Researcher: The target is a MerR family transcriptional regulator from an uncultured Acetatifactor species.

Target sequence: MALMTIGQVSEMLGVSARMLRYYEKEGLVRSMHRENYAYRVYDEDAVRRIRQIVLLRRLQMPLKRIRVIMDGSAREAAGMVQEQIADMERNLASMGTIRTALGRLRELLGEADSPTDRAWERVLGDMAGLLALERYKLNGSALCPVSEKEKQIRIVLLPPCTVASFRYFGENPEEKVGSVMDGFIRGEGLYEKKPDSRLFGFNPADGEGDDRSYSYENWVTIPEDLEVPAPLAKKRFAGGLYAAYAIRFPDFQEWEFLKSWAKNNDRYRARPWEDGAGDPEGCLEEHYNWVYSAHAGWPRNGIDGSVDLLLPIQPK

Starting minibinder: MDFDLVISLAVSLIALMYSGNDSKHYDKMKKRTKNRLRKPLGEEVFEDFMKEVKSDEFKELVEEVL

Modeller: The structures and binding effects here are model predictions, and experiments could show something different.

Researcher: What does the first trial, with binder substitutions A10H, R32Y and E43D, do?

Modeller: It is expected to reduce affinity. Binder Tyr32 still packs against the target but gives up arginine's salt bridges to target Glu174 and Glu285. The shorter Asp43 no longer reaches target Arg212, and binder Ser12 loses a hydrogen bond. His10 adds packing on target Gly129 and Ala132, apparently too little to compensate. The starting design remains the incumbent.

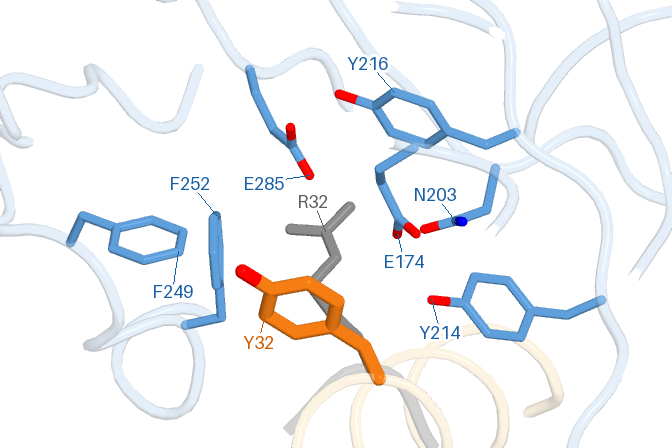
R32Y near target Glu174, Phe252 and Glu285, with the old side chain gray, the new one orange and target residues blue. Each close-up shows one of several predicted models, with close polar atoms joined by dashes; the description keeps to bonds found in a majority of the models.

Researcher: What about S12A, R32M and N35R?

Modeller: The predicted loss is large, and they are dropped. No reliable pose emerges, so I can only reason from the old contacts. Alanine lacks the hydroxyl with which binder Ser12 hydrogen-bonds to target Gln253 and the Pro250 backbone, and methionine lacks Arg32's charge. Binder Asn35 also bonds to the target's Arg212 backbone. Any of these changes could matter.

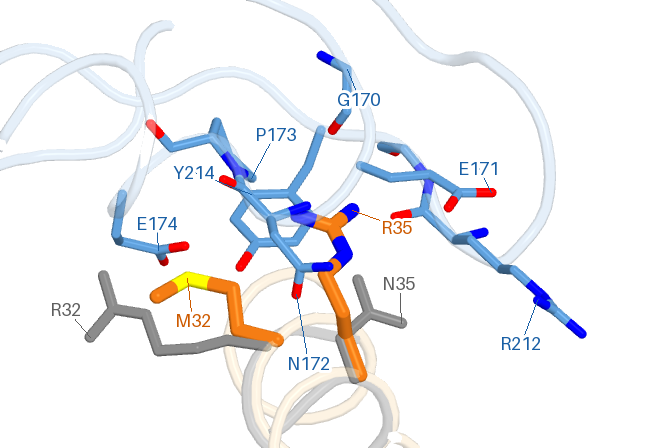
R32M and N35R laid onto the earlier pose, near target Glu174, Arg212 and Tyr214.

Researcher: And K24F with H25Q, in the binder's second helix?

Modeller: Predicted affinity is higher, and this becomes the incumbent. Binder position 24 trades a salt bridge with target Glu208 for ring packing on target Asn203, Pro204, Ala205 and Pro280. Gln25 keeps histidine's contacts with target Trp255 and Lys259, loses Cys283 and adds a hydrogen bond to Asp279. The proline-bearing loops plausibly suit a nonpolar ring, though either substitution could contribute.

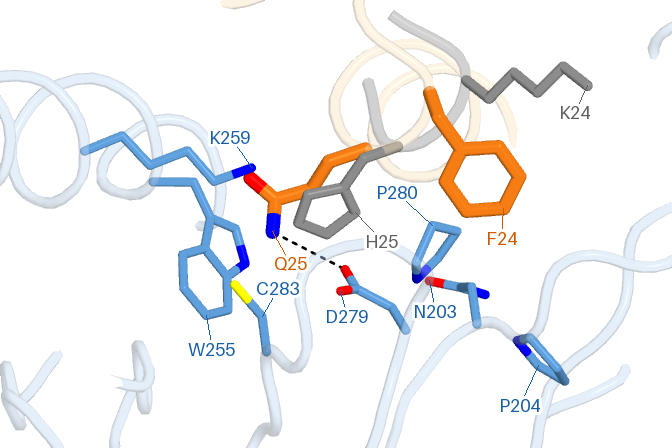
K24F and H25Q beside target Pro204, Trp255, Lys259, Asp279 and Pro280.

Researcher: How does S8D with Q25H compare?

Modeller: Predicted affinity is essentially unchanged, so the incumbent stays. Binder Asp8 turns serine's hydrogen bond with target Arg135 into a salt bridge. His25 gives up target Asp279 but hydrogen-bonds to Trp255 and packs on Cys283 again. Both effects may be small, or they may cancel.

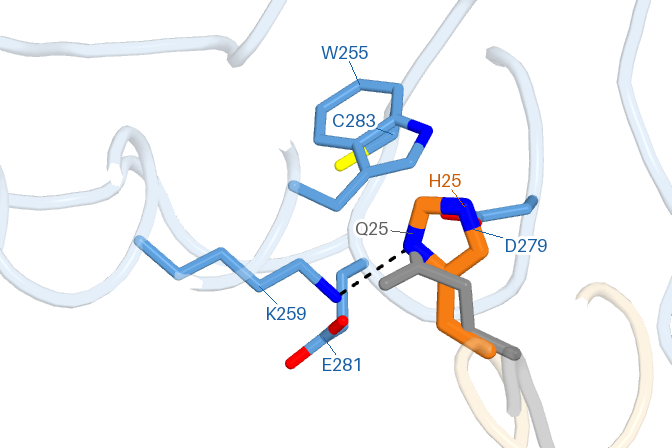
Q25H among target Trp255, Lys259, Asp279 and Cys283.

Researcher: Suppose S8D comes with A15V and P40A.

Modeller: That gives a predicted gain, and all three join the incumbent. Binder Asp8 again pairs with target Arg135. Val15, bulkier than alanine, keeps target Gln253 and also reaches Tyr136. Binder position 40 has no lasting target contact before or after, so any effect there is probably indirect. Since S8D also appears in the neutral trial, I cannot credit its salt bridge alone.

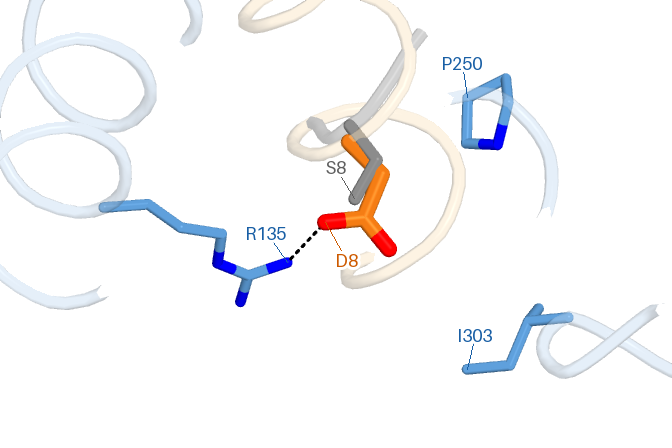
S8D beside target Arg135, Pro250 and Ile303.

Researcher: What happens with S12A, E60K and E64S?

Modeller: This variant is inferior by the score and is set aside. Binder Ala12 still touches target Pro250 but loses both of serine's hydrogen bonds. Ser64 gives up glutamate's salt bridge with target Arg90. E60K removes a like-charge approach to target Glu89 without forming a steady contact of its own. The lost polar bonds are a plausible cause.

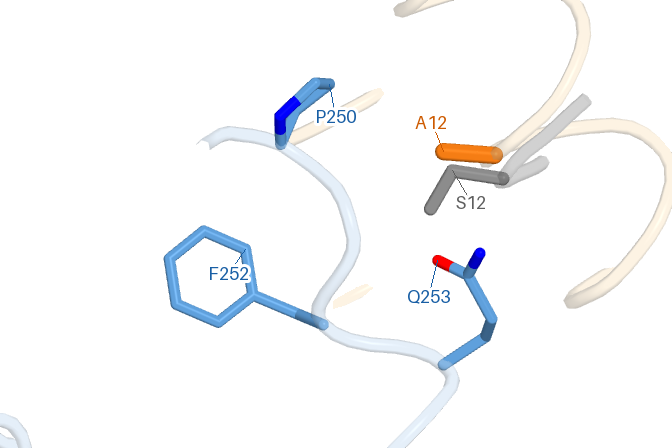
S12A near target Pro250, Phe252 and Gln253.

Researcher: And R36Y with V65I?

Modeller: Predicted affinity is much lower, so neither is kept. Binder Tyr36 retains arginine's packing on target Phe249 and adds Glu174, but has no positive charge to complement that acid. Binder Val65 rests on target Leu133, Tyr136 and Lys137, whereas isoleucine keeps only Leu133. Some first-helix contacts also disappear. The fit may be tight here, though the contacts hardly explain so large a drop.

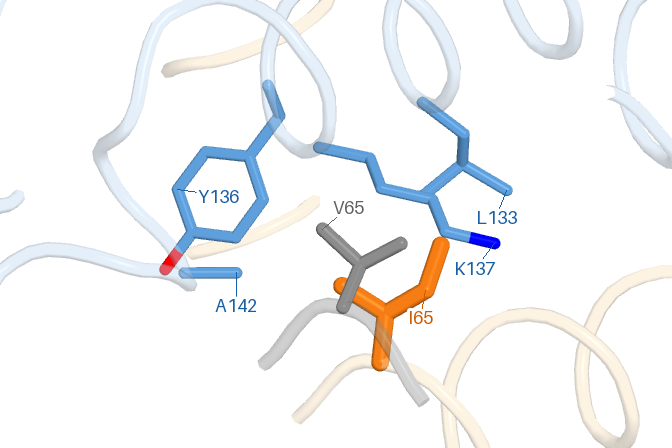
V65I near target Leu133, Tyr136 and Lys137.

Researcher: What do D48I and E52N do in the third helix?

Modeller: They make little predicted difference, and the incumbent stands. Binder position 48 exchanges salt bridges with target Arg104 and Arg122 for packing on Arg122 and Gly125. Asn52 loses glutamate's hydrogen bond to target Thr97 and only grazes the surface. Binder Glu44 gains a salt bridge with target Arg118, which may offset the losses.

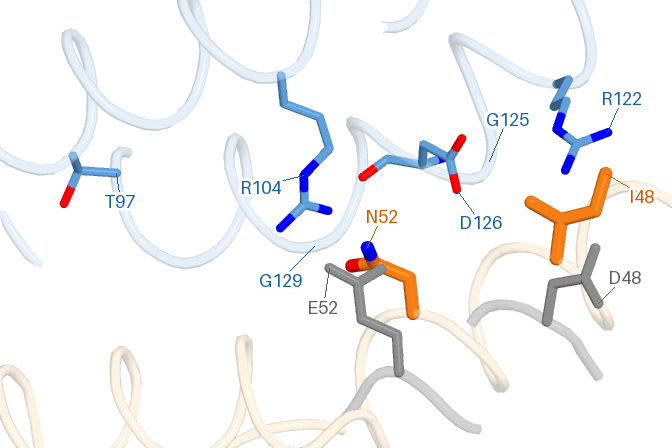
D48I and E52N facing target Thr97, Arg104, Arg122 and Gly125.

Researcher: And D48I paired with E64S?

Modeller: It is about level by the score and is not adopted. Binder Ile48 packs on target Arg122, Gly125 and Asp126, and the Glu44 bridge reappears. Binder Ser64 touches target Arg90 without a salt bridge. The original charge pairs look replaceable, which suggests that S12A or E60K matters more than E64S in their shared trial.

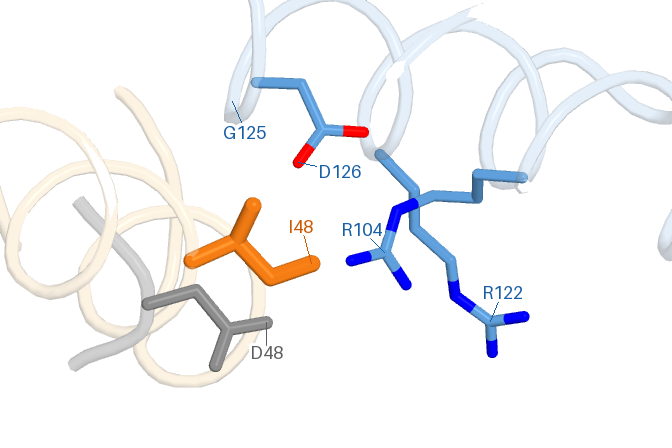
D48I near target Arg104, Arg122, Gly125 and Asp126.

Researcher: How about F24Y, R38A and E57N?

Modeller: The result is a predicted loss, so the incumbent holds. Binder Tyr24 hydrogen-bonds to the backbone of target Asn203 and Pro204 but leaves Ala205. Ala38 removes a like-charge approach to target Arg212, along with most of the packing there. Binder Asn57 loses glutamate's faint touch on target Ala93. The binder also sits differently, making blame hard to assign.

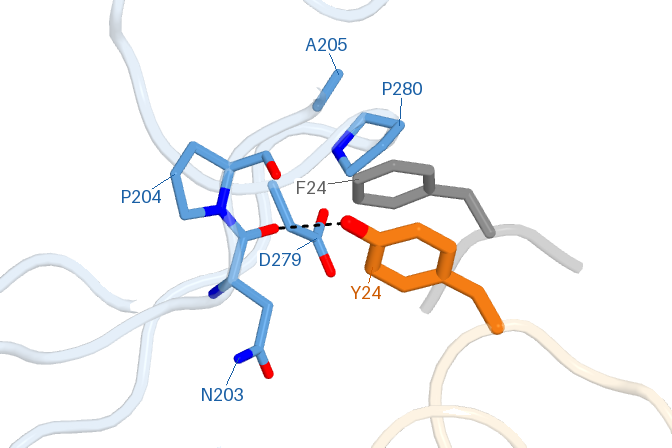
F24Y beside target Asn203, Pro204, Asp279 and Pro280.

Researcher: What comes of I7W and L41W?

Modeller: They are expected to reduce affinity and are not carried forward. Binder Trp7 keeps isoleucine's contacts with target Ala128, Leu131 and Arg135 and adds Ala132. Trp41 packs on target Ala128, where leucine only brushed Gly125. However, binder Met1 and Phe3 both lose target Leu124. The bulky rings may displace the start of the first helix.

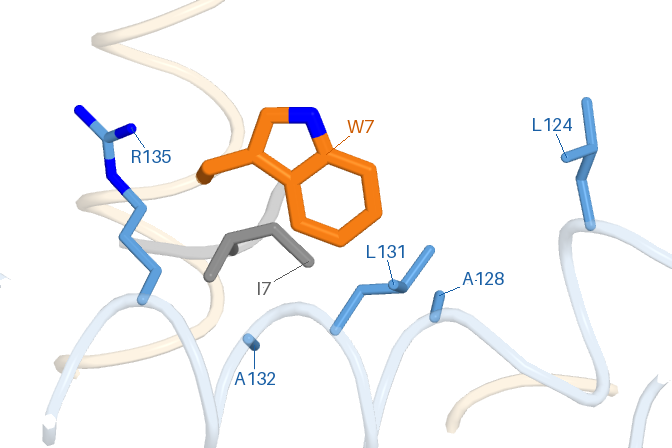
I7W against target Leu124, Ala128, Leu131, Ala132 and Arg135.

Researcher: And F3L, F58A and V65E?

Modeller: Predicted affinity is lower, and the incumbent is retained. Binder Leu3 largely loses phenylalanine's packing on target Leu124 and Leu131. Ala58 keeps target Leu133 but loses Gly129, while Glu65 keeps only Tyr136 of valine's partners. Binder Asp4 also parts from target Arg135. Smaller or charged side chains probably cover this nonpolar face poorly, despite new packing by binder Ile14.

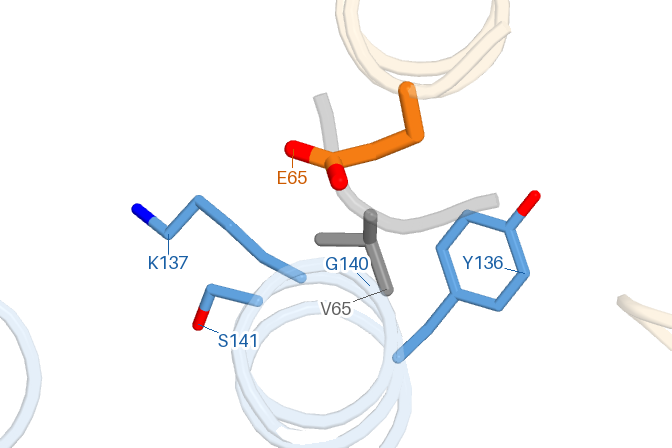
V65E near target Tyr136 and Lys137, with the old binder laid onto the new pose.

Researcher: What about V11F, R32K and E64F?

Modeller: They are far inferior by the score and are discarded. Binder Phe11 keeps target Tyr136 but loses valine's contacts with Ala132 and Arg135, perhaps because the ring is too large. Binder Lys32 pairs with target Glu174 but not Glu285, whereas arginine's broader charged group spans both. Phe64 packs on target Arg90 without the salt bridge. Their individual shares are unresolved.

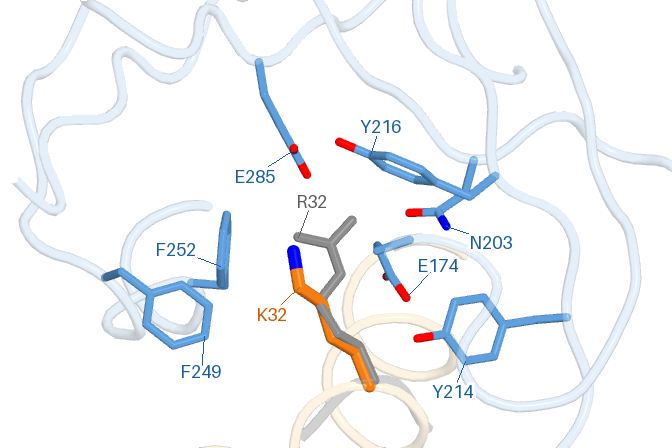
R32K near target Glu174, Phe252 and Glu285.

Researcher: And A10K, S12I and F24A?

Modeller: These bring a large predicted loss, with no trustworthy pose to inspect. Isoleucine cannot make binder Ser12's hydrogen bonds, and alanine removes the Phe24 ring from the target's loops. Lys10 puts a long, charged side chain where alanine just skims target Ala128 and Ala132. Each is a possible cause, and none is kept.

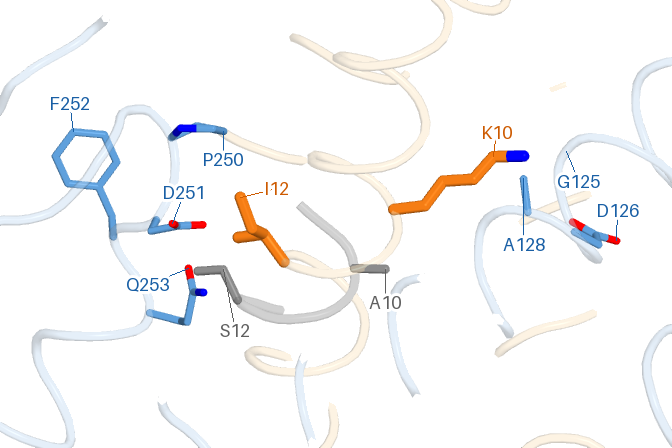
S12I and A10K near target Ala128, Pro250 and Gln253.

Researcher: Which design is best overall?

Modeller: The incumbent, carrying S8D, A15V, K24F, H25Q and P40A. Its predicted affinity is much higher than the starting design's, and its interface is modelled confidently.

Final sequence: MDFDLVIDLAVSLIVLMYSGNDSFQYDKMKKRTKNRLRKALGEEVFEDFMKEVKSDEFKELVEEVL

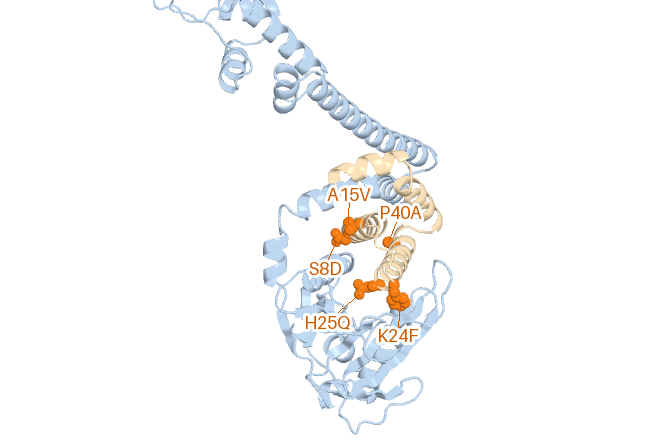
The final complex, with the target pale blue, the binder pale orange and side chains that differ from the start as orange spheres.

Researcher: So what does this target want from a binder?

Modeller: The predictions favor arginine at binder position 32, spanning target Glu174 and Glu285, and a small hydroxyl at 12 for target Pro250 and Gln253. Every variant replacing either fares worse, though always alongside other substitutions. They also favor phenylalanine at 24 against the target's loops, a hydrogen-bonding residue at 25 for target Lys259, and compatibility with target Arg135 at 8, where aspartate fits.

The target face from Leu124 to Tyr136 appears to want closely fitted nonpolar groups: the binder's Phe3, Ile7, Val11, Val15, Phe58 and Val65. The salt bridges from binder positions 48 and 64 seem more negotiable. The predictions argue against extra bulk at binder 7, 10, 11 or 65, smaller side chains at 3, 24 or 58, and giving up the polar anchors at 12 and 32.